Antibody variants against a DUF3221 domain-containing protein

The target was a DUF3221 domain-containing protein from Flavobacteriaceae: MKAKLIIIAIAFLSLTSFTTTETLVVSGVYKGVVEYDYVFAVAEEGAKENMLFQYVSEEALESFDLESDDYVGSQFTVTYEKTTEMSEDEEGNEIEIQVLTITGLELND

The starting antibody Fv had heavy (H:) and light (L:) chains, each numbered sequentially: VH: EVQLVQSGAEVKKPGASVKVSCKASGYTSTGRWIHWVRQAPGQGLEWIGGIAPYNGDTIYRRKFQGRVTMTADTSTSTVYMELSSLRSEDTAVYYCARVRQRYLLYWGQGTLVTVSS VL: DVQVTQSPSSLSASVGDRVTITCRSSQSILSIPIELGFSWYLHKPGKAPQLLIYEASKRASGVPDRFSGSGSGTDFTLTISSLQPEDFATYYCMQIISDSITFGQGTKVEIK

In silico complex, binder last:
């Protein structure tokens, strides 16, 4: 009796890589574009840290074109999405890939 | 709108150096990478390296490490690529290109560099 | 050390044909989603390369609807739904990972 090979497509694809998204808000001073990132200086518990955003939505850029130097030094309330993807490297180690995307900008006085 | 204008064609002998300029006109962010890409006759597009004009940071493809130097003059919105120890296989059209986010949107017109005896 | 493998290297086609070009990235680990740094270019002799598709699937300004891009992870496709006379050119995929750029080998689309 020839046993039929049943390929069970176990949902390992859904368990080996997944994406989560959360919406966050921060206030900071725009420092300009550096390399591939939009840079904001953010005061966090008395420390000044640079926060790097990889993307800005087309809608947000329409409001404030951060590709221009006109807004360097301006303070913004920044609405952004943090997208986290859990994946595996070639050795099977779990890794985290994180992307920050600006979705809203509000200029502060 | 951003435009990139490159220096004119060059004819060089083997062993010489060439320095190609790329001047941005219009409104230009100071922090974006400018990349250099070439195409030799019958070949595909080949990335050479890039420079961030704001701070002068550079990255070179390993193949060109030691032969290429990129510099920037932010007062004139100009970047330069210098390739030394030229060989016949360096004959190519050299392009500068500026990123927008993570794609090459703005391209120079190209500079033909011919290396021949 | 990222490799991007593009296929086919060349193809012959007639006006009106559907054309499909594929690229595969060797990079399985990214600091950003791979599709965000993935783009397609058209190149004709004597002209600078022209952006067609960015972020894997978004058409650049002025690019006709017959061009579409798709893909995620490591596999990406450019489709020309109905080839036109002006589409005979060489096509390149390109990926930016961190600060480095990698082009596919190119696909020359020739008139049959």
């Amino acid at each position: 009796m020839k046993a039929k090979l049943i390929i069970i497509a176990i949902a390992f694809l859904s368990l080996t890589s997944f994406t989560t998204t959360e919406t966050l808000v921060v206030s900071g001073v725009y420092k300009g574009v550096v390399e591939y990132d939009y840079v904001f200086a953010v005061a966090e518990e008395g420390a000044k840290e640079n926060m790097l955003f990889q993307y800005v939505s087309e809608e947000a850029l329409e409001s404030f074109d951060l590709e221009s130097d006109d807004y360097v030094g301006s303070q913004f309330t920044v609405t952004y999405e943090k997208t986290t993807e859990m994946s595996e490297d070639e050795e099977g180690n779990e890794i985290e890939i994180q992307v920050l995307t600006i979705t809203g900008l509000e200029l502060n006085d | 709108e951003v435009q990139l204008v490159q220096s004119g064609a060059e004819v060089k002998k083997p062993g010489a150096s060439v320095k190609v300029s790329c001047k941005a006109s219009g409104y230009t962010s100071t922090g974006r990478w400018i990349h250099w890409v070439r195409q030799a006759p019958g070949q595909g597009l080949e990335w050479i390296g890039g420079i961030a004009p704001y701070n002068g940071d550079t990255i070179y493809r390993r193949k060109f490490q030691g032969r290429v130097t990129m510099t920037a003059d932010t007062s004139t919105s100009t970047v330069y690529m210098e390739l030394s120890s030229l060989r016949s296989e360096d004959t190519a059209v050299y392009y500068c290109a500026r990123v927008r986010q993570r794609y090459l949107l703005y391209w120079g017109q190209g500079t033909l560099v011919t290396v021949s005896s | 050390d990222v490799q991007v493998t593009q296929s086919p290297s060349s193809l012959s086609a007639s006006v009106g044909d559907r054309v499909t070009i594929t690229c595969r990235s060797s990079q399985s680990i990214l600091s950003i989603p791979i599709e965000l740094g993935f783009s397609w270019y058209l190149h004709k002799p004597g002209k600078a390369p022209q952006l067609l598709i960015y972020e894997a699937s978004k058409r650049a300004s002025g690019v006709p609807d017959r061009f579409s891009g798709s893909g995620s992870g490591t596999d990406f496709t450019l489709t020309i739904s109905s080839l036109q006379p002006e589409d005979f050119a060489t096509y390149y995929c390109m990926q930016i990972i961190s600060d480095s750029i990698t082009f596919g080998q190119g696909t020359k689309v020739e008139i049959k």

All structures and binding outcomes here were predicted by a model, and none was measured in an assay.

The first design put serine in place of H:Thr30, which had no steady contact, and threonine in place of L:Ser31, which grazed target Ile97. The pair was predicted to be tolerated. Their contacts were unchanged, as might be expected of conservative substitutions at the rim, and the starting antibody remained the baseline.

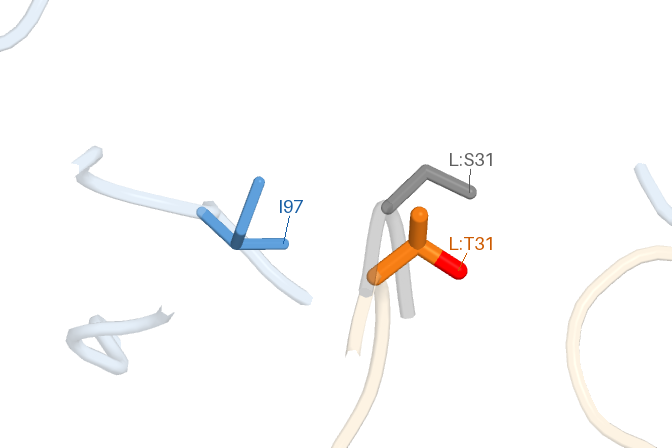
Threonine (orange) in place of L:Ser31 (gray), with target Ile97 (blue). These views use one predicted model apiece and draw its polar contacts as dashes; some don't hold up in repeat predictions, and the text doesn't count them.

Next came isoleucine in place of both H:Arg102, which lay against target Tyr36 and Tyr55, and L:Glu55, which brushed Tyr55, plus tyrosine in place of L:Asp99, near the target's similarly charged Glu35. This design was inferior by the score. It could not be placed reliably on the target, so losing arginine's packing against the tyrosines was only a possible cause.

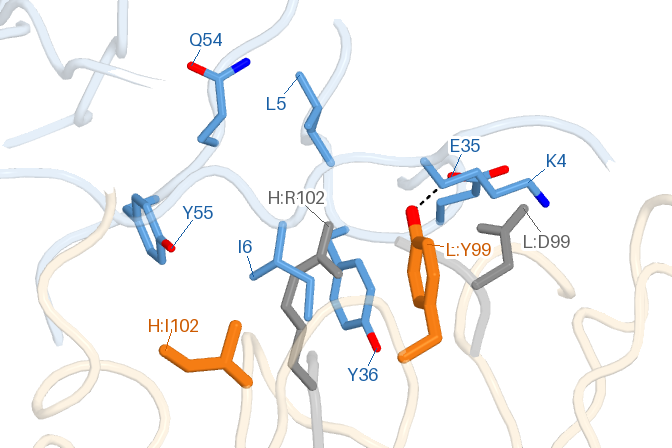
Isoleucine in place of H:Arg102 and tyrosine in place of L:Asp99, with target Glu35, Tyr36 and Tyr55.

Leucine then went in place of both H:Arg102, on those same tyrosines, and L:Pro33, which rested on target Val99. The combination was predicted to diminish binding. No dependable complex emerged to show which substitution was responsible.

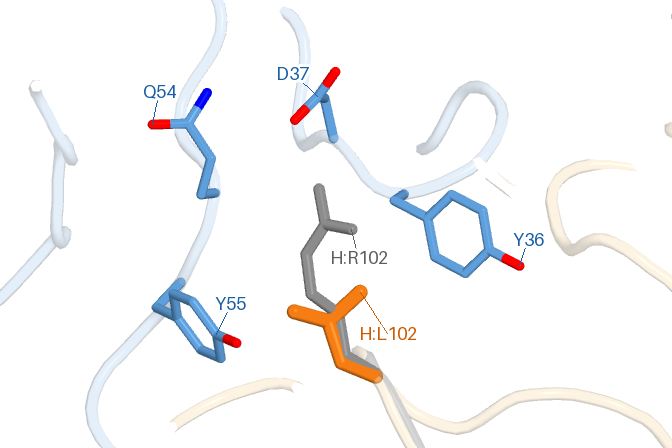
Leucine in place of H:Arg102, overlaid on the earlier pose, with target Tyr36 and Tyr55.

The fourth design had lysine in place of H:Tyr54, which lacked a steady partner, and leucine in place of L:Ile32, which leaned on target Val99. Superior by the score, it became the baseline. The lysine skimmed target Val33, and the leucine only brushed Ile97 and Val99. Elsewhere, L:Leu30 settled against target Asp89, L:Asp99 no longer sat near Glu35, and L:Tyr54 lost its hydrogen bond to Glu58. Added positive charge may have suited this acidic surface, though no new salt bridge appeared.

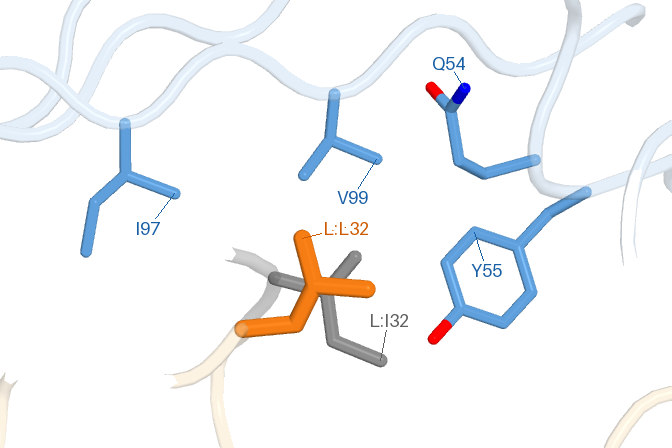
Leucine in place of L:Ile32, with target Ile97 and Val99.

Tyrosine was then tried in place of H:Arg32, which touched target Val33, hydrogen-bonded to Tyr38 and formed a salt bridge with Glu67. With it came isoleucine in place of L:Leu36, which lay on target Tyr55. The pair was predicted to be severely damaging. The binding geometry became uncertain, plausibly because a neutral ring could not replace the salt bridge.

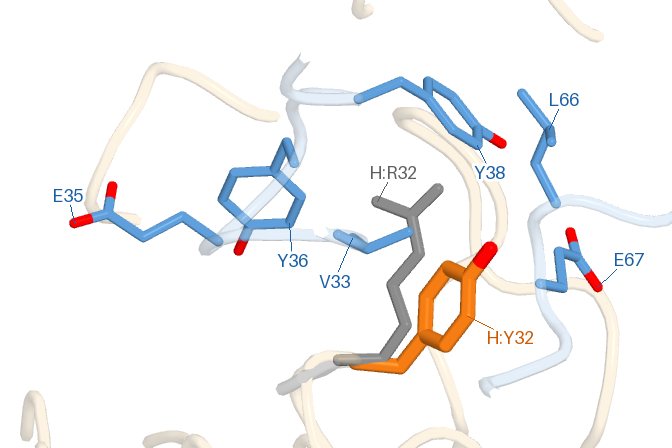
Tyrosine in place of H:Arg32, with target Val33, Tyr38 and Glu67.

Another design put phenylalanine in place of H:Lys54, at the edge of target Val33, and arginine in place of H:Gln101, which hydrogen-bonded to the backbone of target Val56. Predicted binding diminished sharply, with no reliable placement. Arginine may have been too long to preserve that bond, although removing the lysine could also have mattered.

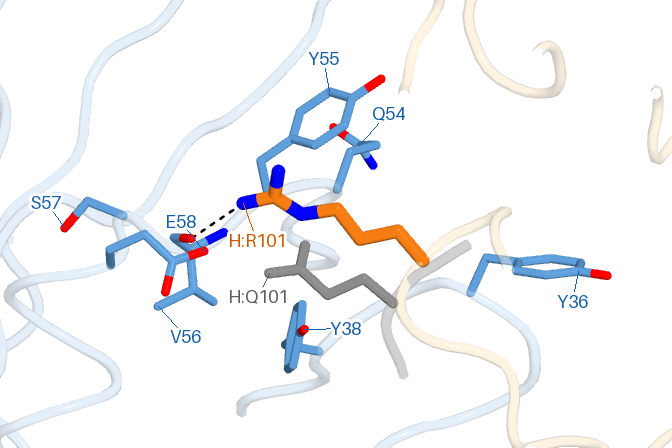
Arginine in place of H:Gln101, with target Tyr38, Tyr55 and Val56.

The seventh design restored isoleucine in place of L:Leu32 and put leucine in place of L:Pro33. Both outgoing residues lightly touched target Ile97 and Val99, and the proline also grazed Glu85. These substitutions were predicted to boost binding and were carried forward. L:Ile32 now packed against target Thr83 and Val99, its backbone hydrogen-bonding to Glu85, while L:Leu33 also covered Val99. H:Asn55 bonded to target Glu35 and L:Tyr54 regained Glu58, though L:Leu30 left Asp89. Removing proline may have let the loop sit more snugly, which suggested that the third design had suffered from losing H:Arg102.

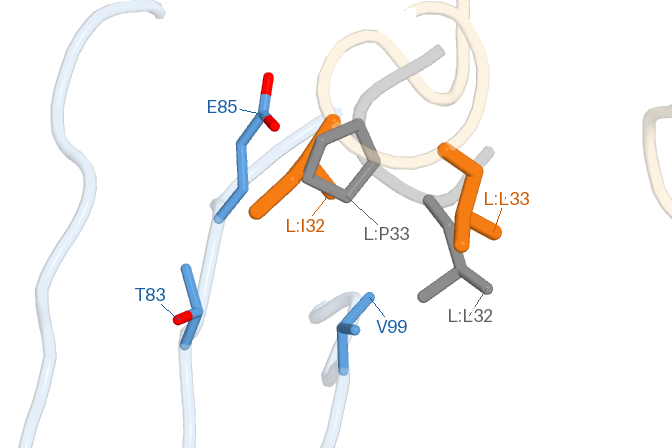
Isoleucine in place of L:Leu32 and leucine in place of L:Pro33, with target Thr83, Glu85 and Val99 and the old binder overlaid on the new pose.

Serine came next in place of H:Gly31, whose backbone bonded to that of target Glu35. Alongside were leucine in place of L:Ile29, which skimmed target Ser87 and Glu88, and alanine in place of L:Leu36, which held Tyr55 through packing and a backbone hydrogen bond. The result was inferior by the score. Serine bonded to the backbone of target Val33 instead, leucine kept the faint contacts, and alanine touched Tyr55 without the bond. H:Arg32 and H:Asn55 lost their bonds to target Glu35, and H:Gln101 slipped off Tyr55, so a disturbed hydrogen-bond network was a likely cost.

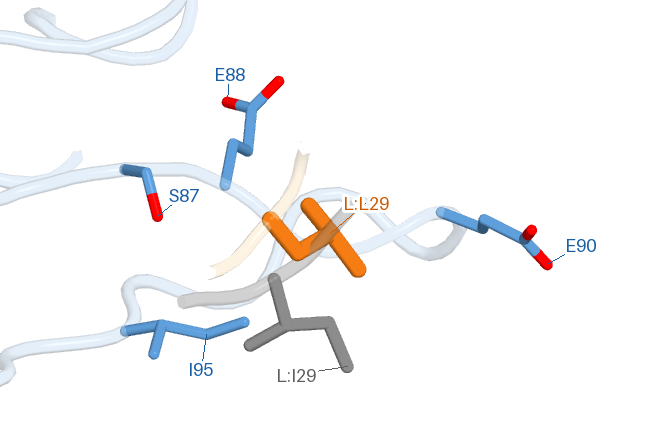
Leucine in place of L:Ile29, with target Ser87 and Glu88.

The ninth design put tyrosine in place of H:Arg32, H:Trp33 and H:Gln101. On the target, the arginine had engaged Val33, Glu35, Tyr38 and Glu67, the tryptophan Glu35 and Tyr36, and the glutamine Tyr55 and the Val56 backbone. This was predicted to be highly damaging, and no trustworthy pose remained. Losing the polar contacts of arginine and glutamine together seemed a reasonable explanation.

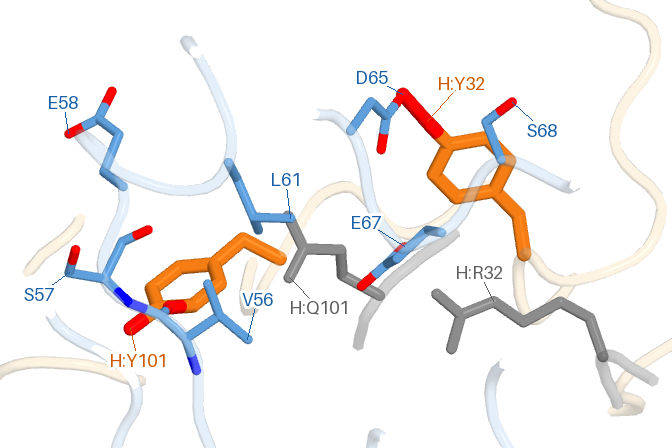
Tyrosine in place of H:Gln101 and H:Arg32, with target Val56 and Glu67.

Glutamine followed in place of H:Arg102, which rested on target Tyr36 and Tyr55, with phenylalanine in place of L:Gly37 and isoleucine in place of L:Asp99, which grazed Tyr55 and Tyr36 respectively. By the score, the design was far inferior. The model could not settle on a complex; perhaps crowding by the new ring compounded the loss of arginine.

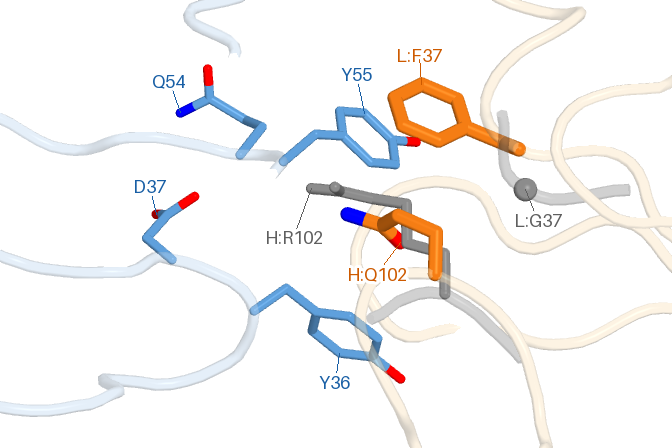
Glutamine in place of H:Arg102 and phenylalanine in place of L:Gly37, with target Tyr36 and Tyr55.

Histidine then stood in place of H:Gln101, the partner of target Tyr55 and Val56, and leucine in place of L:Asp99, at the fringe of Tyr36. Together they were predicted to diminish binding greatly. The pose was again unreliable. Histidine may have missed glutamine's backbone bond, but a role for the aspartate could not be excluded.

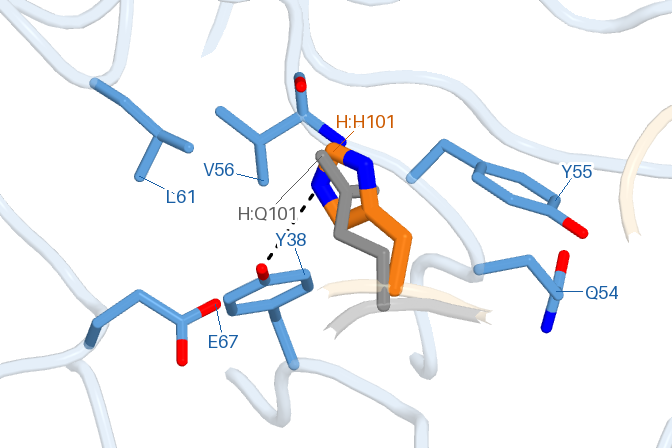
Histidine in place of H:Gln101, with target Tyr55 and Val56.

The twelfth design combined leucine in place of L:Ile29, beside target Ser87 and Glu88, with proline in place of L:Leu36, which packed against and bonded to Tyr55. It was predicted to be strongly damaging and gave no convincing complex. Proline restricts the backbone and lacks an amide hydrogen, so it may have distorted the loop.

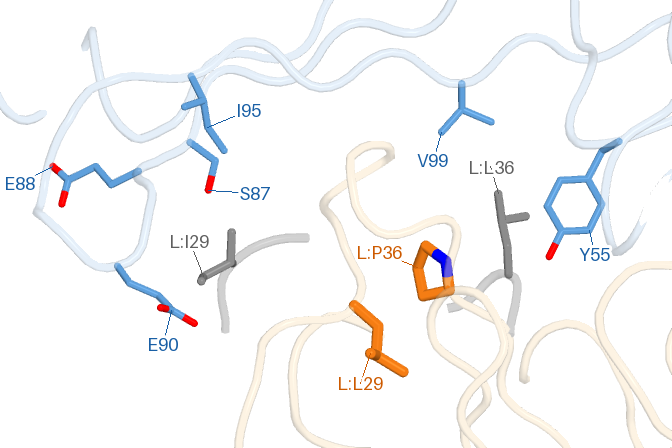
Leucine in place of L:Ile29 and proline in place of L:Leu36, overlaid on the earlier pose, with target Tyr55, Ser87 and Glu88.

Leucine in place of L:Ile29, still beside target Ser87 and Glu88, was then paired with valine in place of H:Ala52, which lay against Glu35. This pairing was predicted to be advantageous and became the baseline. Both new side chains touched those partners only lightly, leaving the gain without a clear local explanation. Elsewhere, H:Arg32 met target Tyr36, H:Gln101 bonded to Tyr38 and L:Ile32 packed against Glu85, while H:Asn55 released Glu35. The earlier setbacks involving L:Leu29 therefore probably came from its companion substitutions.

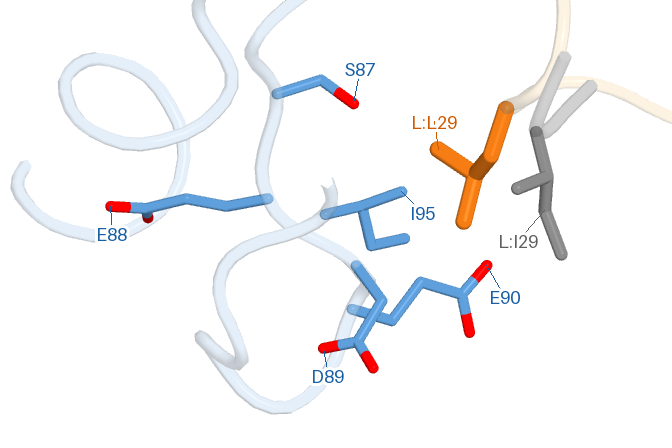
Leucine in place of L:Ile29, with target Ser87, Glu88 and Ile95.

Next, tyrosine went in place of H:Trp33, which covered target Glu35 and Tyr36, and asparagine in place of L:Leu36, on Tyr55. Predicted binding was essentially unchanged, and the baseline stood. Both kept their packing; the backbone bond to target Tyr55 disappeared, while L:Asp99 gained one to Tyr36. A smaller aromatic ring apparently sufficed in place of tryptophan.

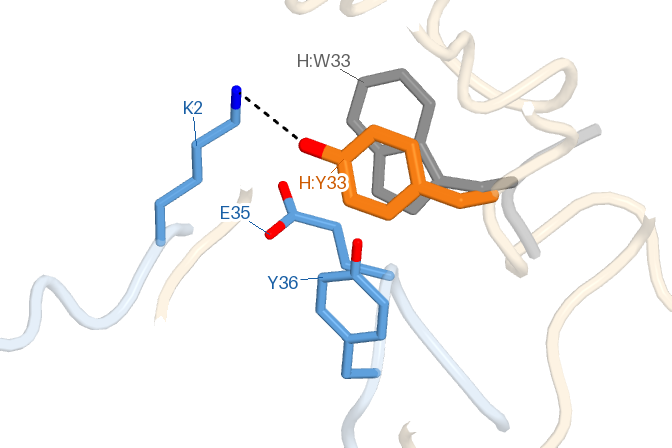
Tyrosine in place of H:Trp33, with target Glu35 and Tyr36.

The fifteenth design put phenylalanine in place of H:Trp33, over target Glu35 and Tyr36, lysine in place of H:Asp57, whose negative charge lay near Glu35, and leucine in place of L:Ile96, against Tyr36. It was superior by the score and was kept. Phenylalanine and leucine preserved the packing, while lysine lay along target Glu35 and formed a salt bridge. H:Val52 closed onto Glu35 and H:Arg102 engaged target Gln54, although H:Arg32 lost Tyr36 and H:Gln101 lost Tyr38. Turning repulsion into attraction was a plausible contributor, but no design tested it alone.

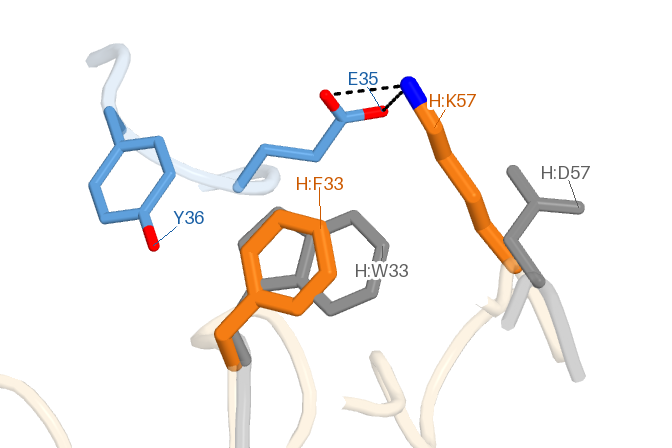
Phenylalanine in place of H:Trp33 and lysine in place of H:Asp57, with target Glu35 and Tyr36.

That design was the best overall, far superior to the start by the score and with a confidently modelled interface. It carried H:Phe33, H:Val52, H:Lys54, H:Lys57, L:Leu29, L:Leu33 and L:Leu96: VH: EVQLVQSGAEVKKPGASVKVSCKASGYTSTGRFIHWVRQAPGQGLEWIGGIVPKNGKTIYRRKFQGRVTMTADTSTSTVYMELSSLRSEDTAVYYCARVRQRYLLYWGQGTLVTVSS VL: DVQVTQSPSSLSASVGDRVTITCRSSQSLLSILIELGFSWYLHKPGKAPQLLIYEASKRASGVPDRFSGSGSGTDFTLTISSLQPEDFATYYCMQLISDSITFGQGTKVEIK

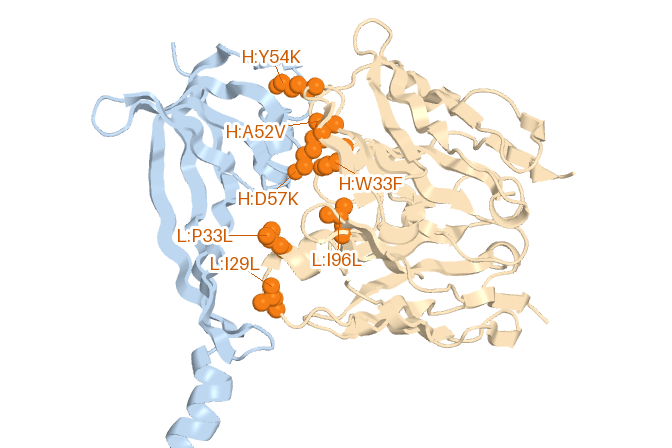
The whole final complex, with the target pale blue, the binder pale orange and side chains that differ from the start as orange spheres.

Although substitutions always came in groups, the predictions favored a consistent chemistry. Positive side chains faced the target's acids, with H:Arg32 at Glu67 and H:Lys57 at Glu35. Target Tyr36 was surrounded by an aromatic ring such as H:Phe33, the long H:Arg102 and an aliphatic residue such as L:Leu96. H:Gly31 and H:Gln101 bonded to the target backbone, while hydrophobic L:Ile32 and L:Leu33 covered target Val99. The predictions disfavored designs that replaced H:Gly31, H:Arg32, H:Gln101 or H:Arg102, exchanged L:Asp99 for a bulky neutral residue, or put proline in place of L:Leu36 or a large ring in place of L:Gly37 beside target Tyr55.